# A nanobody interface with a Pseudonocardiaceae nitroreductase

The target was a nitroreductase from Pseudonocardiaceae, with this sequence: MYRTVLEVVGTNDDEYVVVAGLGAGADWFRNIQARPPVEVIVGRCRFPAEHRVLGEDEAVAVIAGYEHRNRLAGPLVRFALGKLLGWRYDGSDLARRRMAIQLPLVGLRPRS

The starting binder was this nanobody, numbered sequentially rather than by an antibody scheme: QVQLVESGGGLVQAGGSLRLSCAASGFTLDDGYTHWYRQAPGKEREWVAAINDGGSGTHYADSVKGRFTISRDNAKNTVYLQMNSLKPEDTAVYYCNVITYNDDGGYDNYWGQGTQVTVSS

Structure prediction before any mutation:
């Protein structure tokens, strides 16, 4: 059984969006592509999930929303993203798009 | 009630211009990203242009760069796509897409129903 803790960067209805490709997250993303189904735990809820990879434009908007929501800690958030990405993340639209290409965003929602 | 209503499509000769509008109701456009997409018959939907939540960040597909301009009027809660020097290849249904976000971590992804643009030679 593989378990990975992932930060939710956005939600849409019953879909939770996470960033794939970060360390254990990169292995996690490769594993779910090879071996669905996935079980997700959010708070007290546990459910089998299906996944999708967000398109580049949707991902950029979700990342922008995450930064907006965390705007009071904006410099810290940008610094942390830069460390994870390996380059200076300045919060521009270009930087967000570059991030979205390097680190795919994955939507997880309950299997119907 | 949330709505996105596109307008301004029609038939135009090559070299002509059109201005598409995307009017939003039930939410404010400056709380999200607005995109224009287009889909020609038998082709996959393709991204055309985007304007960020601040209104100053604009981006364009290479195929339309220099000919199309995206803009926003916050007072009218409307995004525009000014299309100049139109070519037959620009013929498609044009869709407005808005991805909004809020402070509780949710976001919504809204699509308009589309407006037809036909460029004759």
């Amino acid at each position: 059984m593989y378990r990975t803790v992932l930060e939710v960067v956005g939600t849409n209805d019953d879909e939770y969006v996470v960033v794939a490709g970060l360390g254990a997250g990169a292995d996690w993303f490769r594993n779910i592509q090879a071996r669905p189904p996935v079980e997700v735990i959010v708070g007290r809820c546990r459910f089998p999930a299906e996944h999708r990879v967000l398109g580049e434009d949707e991902a950029v908007a979700v990342i922008a929303g995450y930064e907006h929501r965390n705007r009071l800690a904006g410099p810290l958030v940008r610094f942390a993203l830069g460390k994870l990405l390996g380059w200076r993340y300045d919060g521009s639209d270009l930087a967000r798009r570059r991030m979205a290409i390097q680190l795919p965003l994955v939507g997880l929602r309950p299997r119907s | 009630q949330v709505q996105l209503v596109e307008s301004g499509g029609g038939l135009v000769q090559a070299g002509g211009s059109l201005r598409l509008s995307c009017a939003a109701s039930g939410f404010t456009l400056d709380d999200g990203y607005t995109h224009w997409y287009r889909q020609a018959p038998g082709k996959e939907r393709e991204w055309v242009a985007a304007i960020n939540d601040g209104g100053s960040g604009t981006h364009y597909a290479d195929s339309v760069k220099g000919r199309f301009t995206i803009s926003r009027d916050n007072a009218k809660n409307t995004v525009y796509l000014q299309m100049n020097s139109l070519k037959p290849e620009d013929t498609a249904v044009y869709y407005c897409n808005v991805i909004t976000y809020n402070d509780d971590g949710g976001y919504d992804n809204y699509w308009g129903q589309g407006t037809q643009v036909t460029v004759s030679s």

All structures and changes in binding described here were predicted by a computational model, not measured.

## CDR2 and its neighboring loops

The first mutant was G57S, at a CDR2 glycine that only grazed target D93. The predicted outcome was essentially no change in affinity, so the starting design remained the current lead. The serine lay against D93 and hydrogen-bonded to it, but an exposed bond like this may gain little over the bonds both partners already make with water.

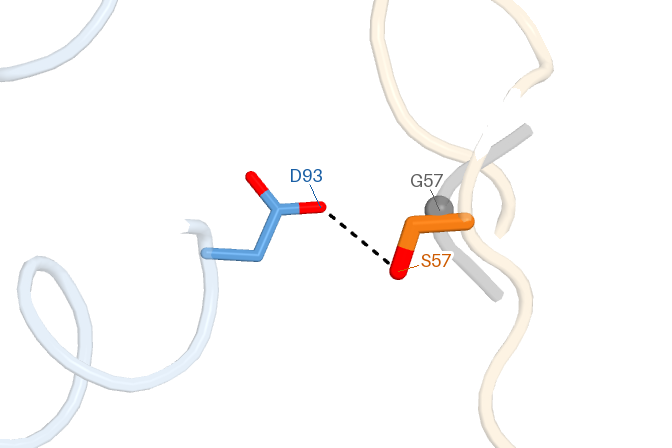
G57S beside target D93, with the old side chain in gray, the new one in orange and target residues in blue. Throughout, dashed lines are the polar contacts of just the one model drawn; only those that persist from model to model count as bonds in the text.

The binder was next changed by Y33W, G57A and G105D. Y33, in CDR1, had rested on target V60, A61 and A64 and hydrogen-bonded to D93 and R96. G57 had grazed D93, and G105, in CDR3, had bonded through its backbone to target T11. Predicted binding was impaired, and the mutant was dropped. It had no reliable bound structure. Tryptophan is bulkier than tyrosine and lacks its hydroxyl, a plausible cause, though the other mutations could have contributed.

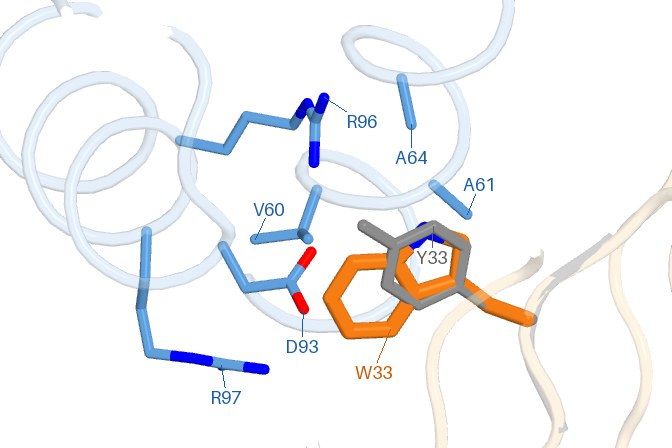
Y33W overlaid on the earlier pose, with target V60, A61, A64, D93, R96 and R97.

G32A and G106S replaced a CDR1 glycine with no lasting target contact and a CDR3 glycine that brushed target T11. The pair was expected to make binding much stronger, and this mutant became the current lead. The contacts did not explain the gain: neither residue made new ones, and binder D103 lost its salt bridge to target R71. Glycine is unusually flexible, so replacing one or both may have helped hold the loops in their bound shape.

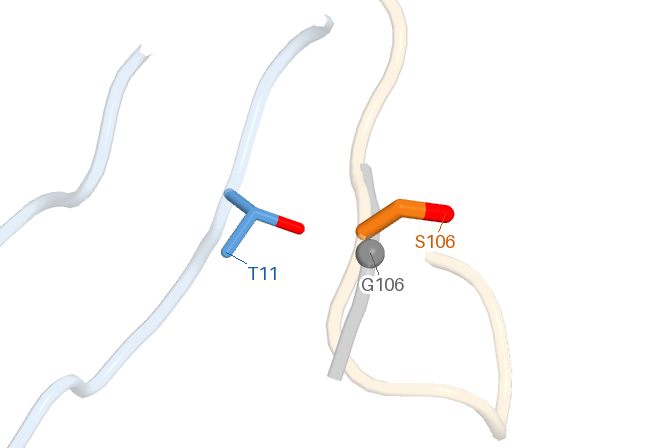
G106S beside target T11.

## CDR3 against the target's helix and strand

I99L altered a CDR3 residue that sat against E58 and A61 on a target helix. Under this mutation, predicted affinity went down, and isoleucine was kept. Leucine touched the same residues and is similarly hydrophobic. The difference may have been shape, since isoleucine branches closer to the backbone and favors an extended chain.

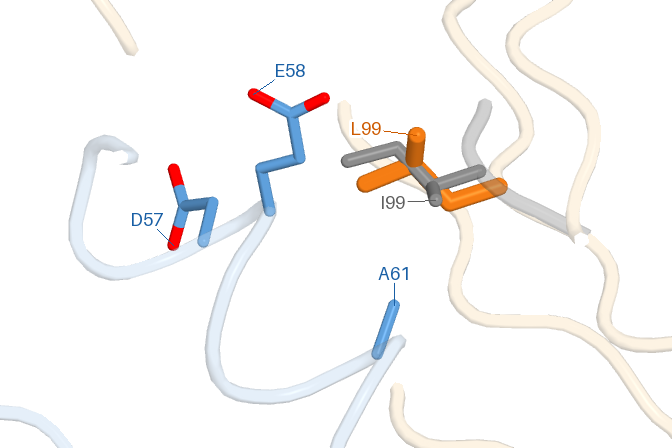
I99L with target D57, E58 and A61.

Y107T replaced a CDR3 tyrosine that lay against target T11, N12, V17, E58 and V62. Its backbone had hydrogen-bonded to T11 and N12, and its side chain to E58. With the current lead as the baseline, the mutation sharply lowered predicted affinity and was rejected. No dependable pose emerged. Threonine was probably too short to fill the space between the target's strand and helix or to reach E58.

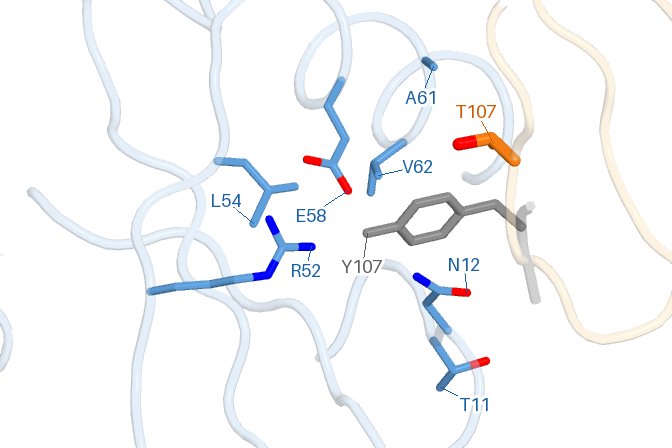
Y107T with target T11, N12, R52, L54, E58, A61 and V62.

The next mutant combined A50P, D103S and G105N. A50 had lightly touched target R97, D103 had skimmed H68 and R69, and G105 had paired with the backbone of T11. The predicted outcome was a large loss of affinity, and none of the mutations was kept. Yet N105 retained the pairing and added hydrogen bonds to target R69 and the V8 backbone, while binder T58 gained one to target D93. P50 and S103 made only glancing contacts. Proline, which lacks a backbone NH, may have distorted the strand leading into CDR2, but it was not tested alone.

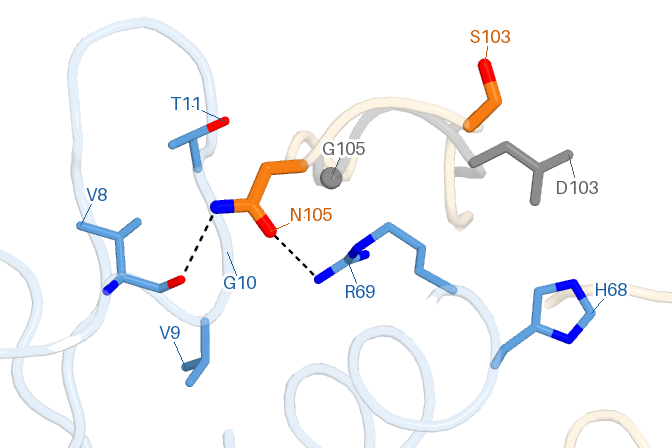
G105N and D103S with target V8 to T11, H68 and R69.

The binder was then changed by H59K, S106G and Y107Q. H59, in CDR2, had hydrogen-bonded to target D93, S106 had brushed T11, and Y107 had spanned the strand and helix. What followed was a severe impairment of predicted binding, so the current lead stood. The complex could not be modelled with confidence. Glutamine can form hydrogen bonds but offers no flat ring for target V17 and V62, which may have mattered alongside the other two changes.

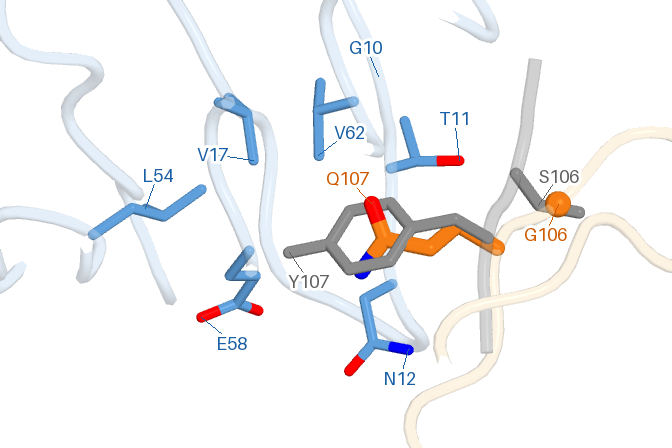
Y107Q and S106G overlaid on the earlier pose, with target T11, N12, V17, E58 and V62.

## The rim of the interface

D31N changed a CDR1 aspartate that had no consistent contact with the target. It was expected to make binding stronger, and the mutant became the current lead. The asparagine only grazed target H68, hardly enough to explain the gain. Removing a negative charge may have suited a target surface carrying D57, E58 and D93.

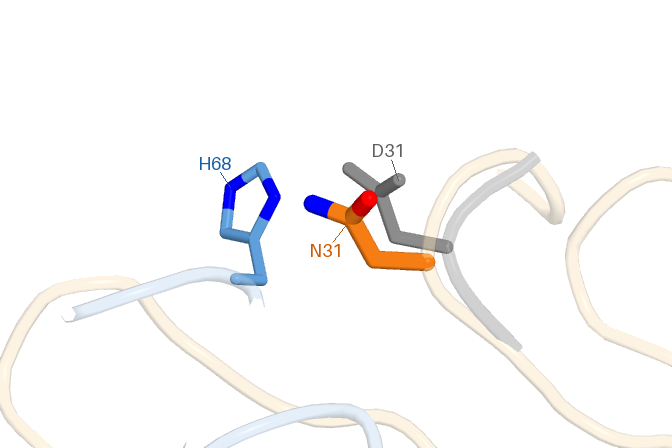
D31N beside target H68.

G54D replaced a CDR2 glycine that also stood clear of the target. Under this mutation, predicted affinity held roughly steady, and the current lead was retained. The aspartate made no lasting contact either, and probably faced solvent, where a charge is easily accommodated.

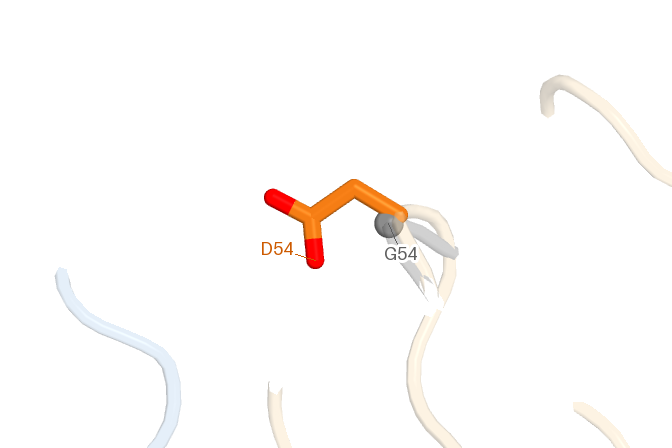
G54D, with no target residue close enough to be drawn.

I99P and D108L came together in CDR3, where I99 had rested on target D57, E58 and A61, and D108 had just reached N12. Relative to the current lead, they greatly lowered predicted affinity and were discarded. No convincing pose was found. Proline could have both reduced the contact with the helix and bent the base of the loop, although its effect could not be separated from that of L108.

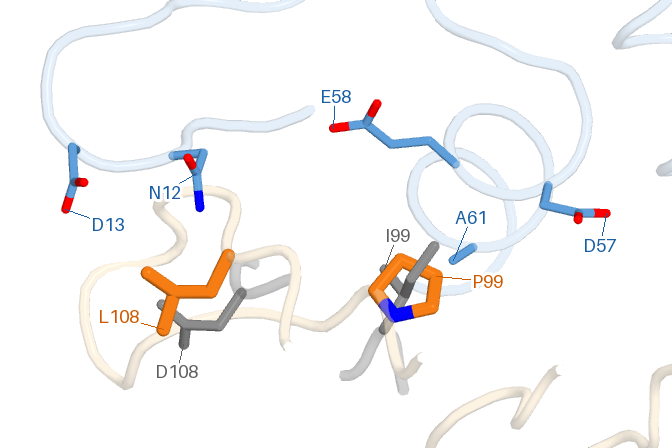
I99P and D108L overlaid on the earlier pose, with target N12, D13, D57, E58 and A61.

The next mutant carried T34A, T100R and D108G. Neither threonine had a persistent target contact, and D108 had brushed target N12. The predicted outcome was a gain of affinity, and all three mutations passed into the current lead. None of the new residues held on to the target, while binder H59 settled against target R97 and binder Y107 lost its backbone bond to N12. Adding an arginine and removing an aspartate made the binder more positive, which may have complemented the acidic site, but no single mutation could be credited.

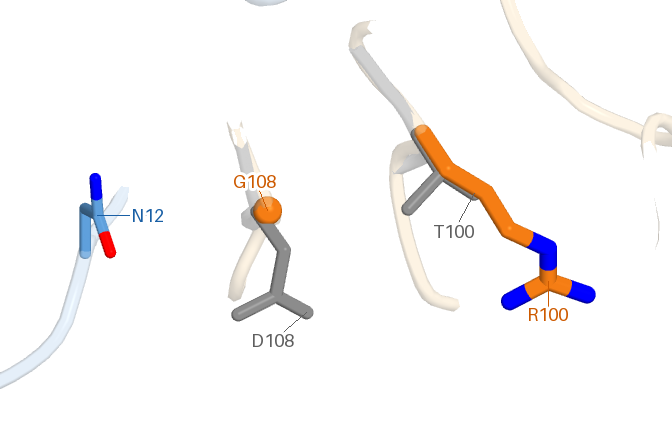
D108G and T100R with target N12.

## The helical face and the strand beside it

The binder was changed by H59D and I99M. H59 had hydrogen-bonded to target D93 and leaned on R97, while I99 had contacted E58 and A61. Predicted binding was heavily impaired, and the mutant was set aside. M99 kept its contacts and reached target D57, and binder G105 and Y107 gained hydrogen bonds to target T11 and R52. However, D59 lost touch with the target, and binder D53 came close to the like-charged target D93. Repulsion there was a plausible cause, as was a poorer fit of the flexible methionine.

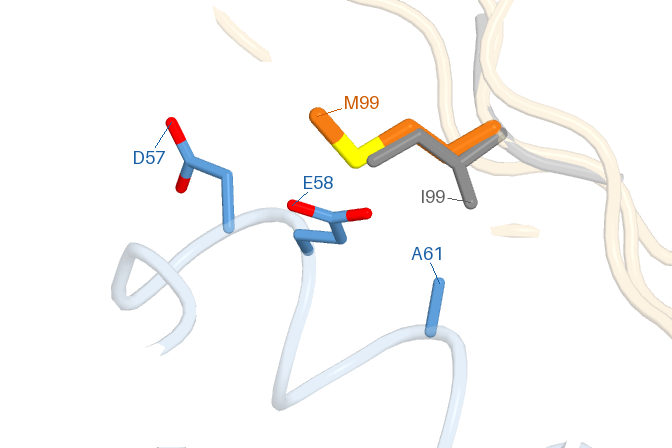
I99M with target D57, E58 and A61.

G57S, I99S and Y107W altered the glycine near target D93, the isoleucine on E58 and A61, and the tyrosine bonded to T11 and E58. Together they were expected to make binding far weaker, and they were not adopted. The mutant had no trustworthy pose. Serine at 57 had been tolerated earlier, so suspicion fell on the lost hydrophobic bulk at 99 and the enlarged ring at 107.

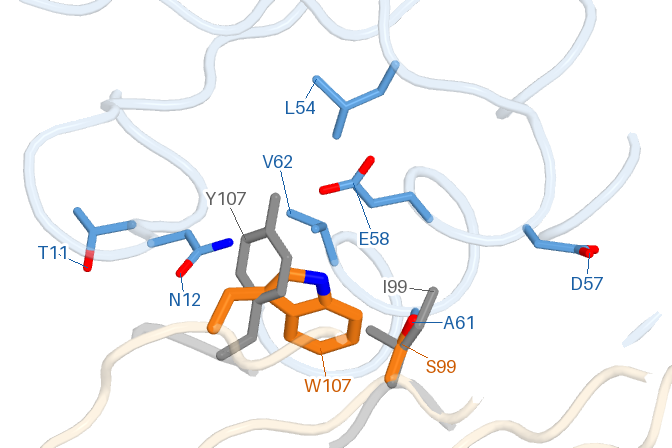
Y107W and I99S overlaid on the earlier pose, with target T11, N12, D57, E58, A61 and V62.

Y101W and Y107K replaced two CDR3 tyrosines. Y101 had lain over target A64, G65 and H68, and Y107 over T11, N12, V17, E58 and V62. Under these mutations, predicted affinity went down steeply, and both tyrosines stayed. The binding mode was left uncertain. Lysine could in principle pair with E58, but would be a poor substitute for a ring against the valines. The effect of W101 itself remained unknown.

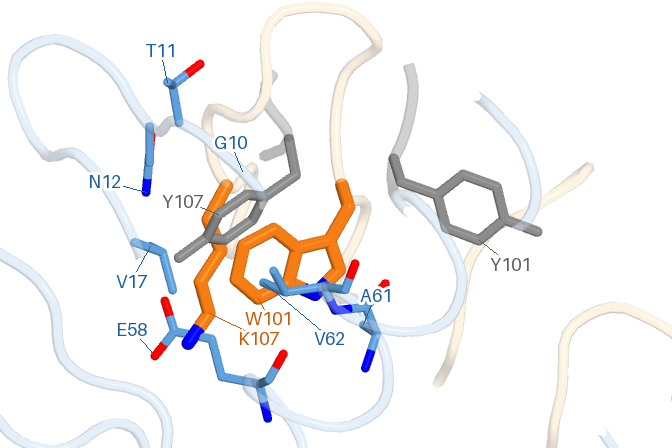
Y107K and Y101W overlaid on the earlier pose, with target T11, N12, V17, E58, A61 and V62.

Another mutant joined G54D, G57S and Y107W. G54 had been clear of the target, G57 had grazed target D93, and Y107 had bonded to T11 and E58. Against the current lead, the combination lowered predicted affinity substantially and was rejected. The binder shifted on the target. D54 remained free, and S57 bonded to D93. W107 still touched N12, V17, E58 and V62 and made a backbone bond to N12, but lost the bonds to T11 and E58. Both CDR2 mutations had been neutral alone in earlier designs, making tryptophan the likely cause.

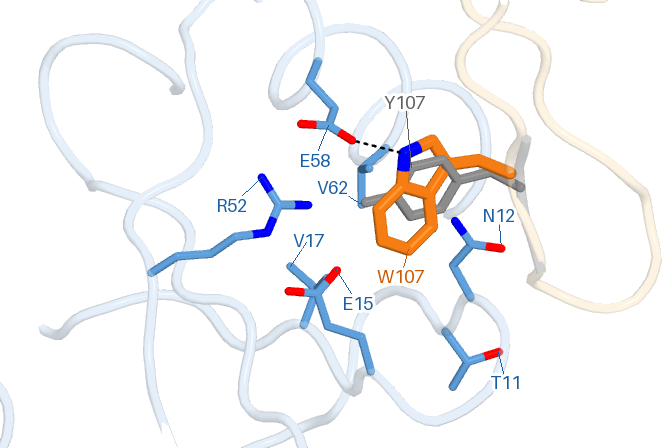
Y107W with target T11, N12, E15, V17, R52, E58 and V62.

G57S and Y107W were then tested as a pair, again replacing the glycine near target D93 and the tyrosine between strand and helix. The predicted outcome was a large loss of affinity, leaving the current lead in place. This time no pose could be assigned with confidence. The result suggested that being aromatic was not enough at 107, and that tyrosine's size and hydroxyl suited the site.

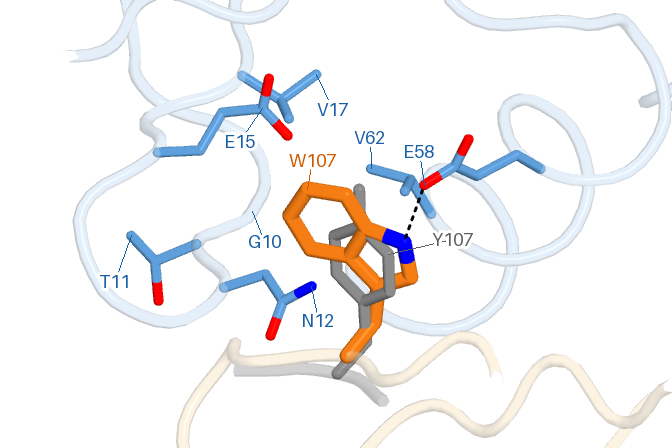
Y107W with target G10, T11, N12, E15, V17, E58 and V62.

The binder was changed by Y33H, N52R and Y107V. Y33 had covered target V60, A61 and A64 and bonded to R96, N52 had rested on D93, and Y107 had contacted T11, N12, V17, E58 and V62. Predicted binding suffered badly, and the mutations were dropped. No reliable complex was obtained. Valine, like threonine, was probably too small at 107, and histidine may have covered the helix less well. Any attraction between binder R52 and target D93 was not enough to compensate.

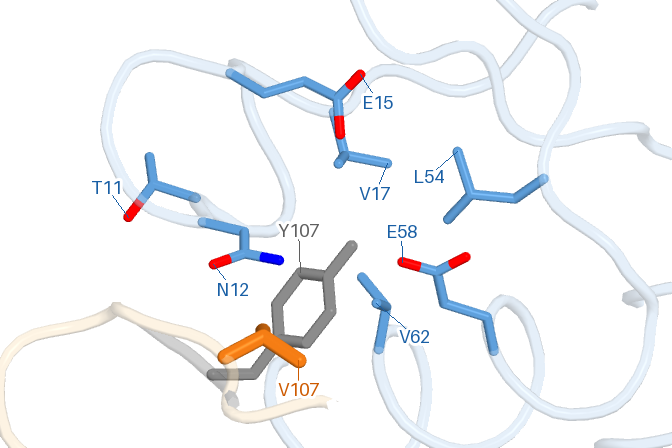
Y107V overlaid on the earlier pose, with target T11, N12, V17, L54, E58 and V62.

I99F put an aromatic ring in place of the isoleucine on target E58 and A61. It was expected to make binding weaker, and isoleucine was again retained. Phenylalanine kept both contacts and added D57, so touching more of the target did not help. As with leucine, the likely reason was a shape less suited to this spot than isoleucine's.

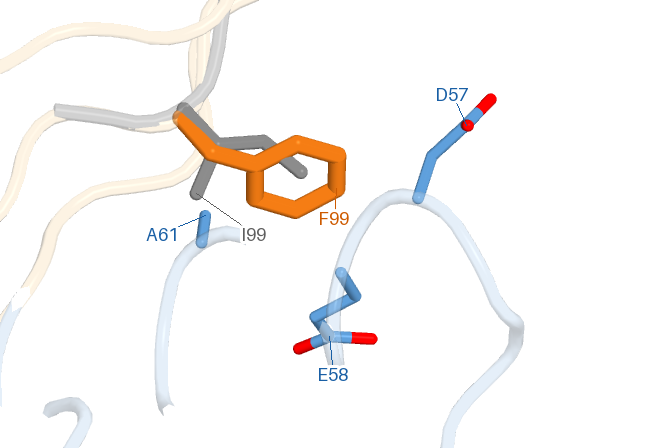
I99F with target D57, E58 and A61.

G105Q added a side chain to the glycine that paired with the backbone of target T11. Under this mutation, predicted affinity stayed about level, and the current lead was unchanged. Q105 preserved the pairing, bonded to the backbone of target V8 and lay against R69, which also bonded to the backbone of binder D104. Meanwhile, binder H59 lost its contact with target R97. The gains and the loss may simply have offset one another.

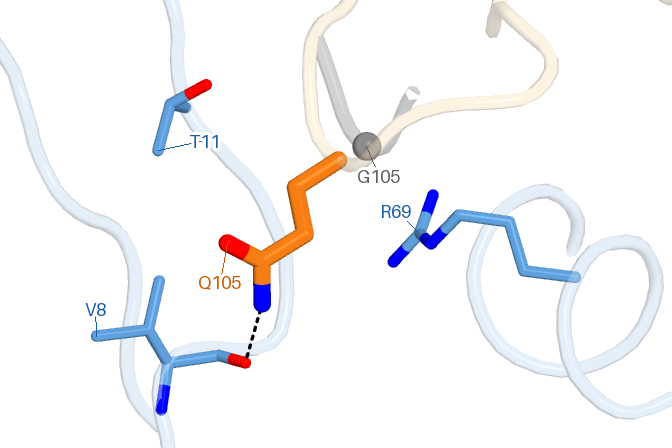
G105Q with target V8, T11 and R69.

## The whole interface

The best design carried D31N, G32A, T34A, T100R, G106S and D108G. It had a confidently modelled interface and was predicted to bind far better than the starting nanobody.

Its sequence was: QVQLVESGGGLVQAGGSLRLSCAASGFTLDNAYAHWYRQAPGKEREWVAAINDGGSGTHYADSVKGRFTISRDNAKNTVYLQMNSLKPEDTAVYYCNVIRYNDDGSYGNYWGQGTQVTVSS

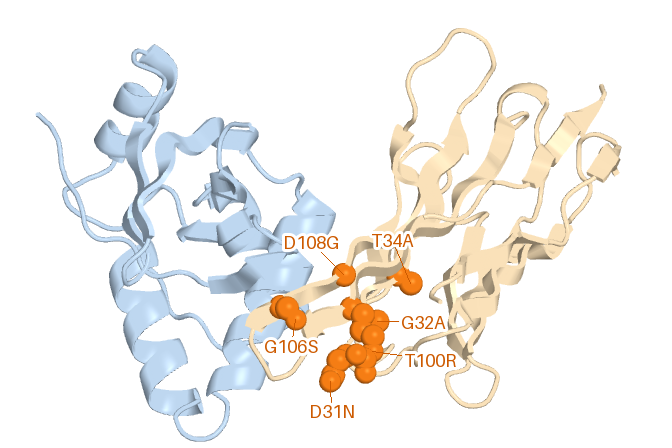
The final complex, with the target in pale blue, the binder in pale orange and the side chains that differ from the start as orange spheres.

The predictions favored a binder that covered the target helix running from D57 to H68 and paired with the neighboring strand at T11. Tyrosine at 107 was the clearest preference, with its ring against target V17 and V62, its hydroxyl at E58 and its backbone at T11. Isoleucine at 99 suited target E58 and A61 better than leucine or phenylalanine. Binder Y33 and Y101 laid rings over the helix's small side chains, and H59 bonded to target D93, though these three were only changed in combinations. Polar contacts from binder H35 and Y37 to target D57, N52 to D93, and D103 to H68 completed the interface.

The predicted gains came from the rim, in mutants that replaced glycines at 32 and 106 or made the binder less negative. Positions 54, 57 and 105 tolerated certain polar substitutions, but extra hydrogen bonds brought no clear benefit. The predictions argued against replacing Y107 or I99 and, less directly, against proline at 50 or an acidic side chain facing target D93.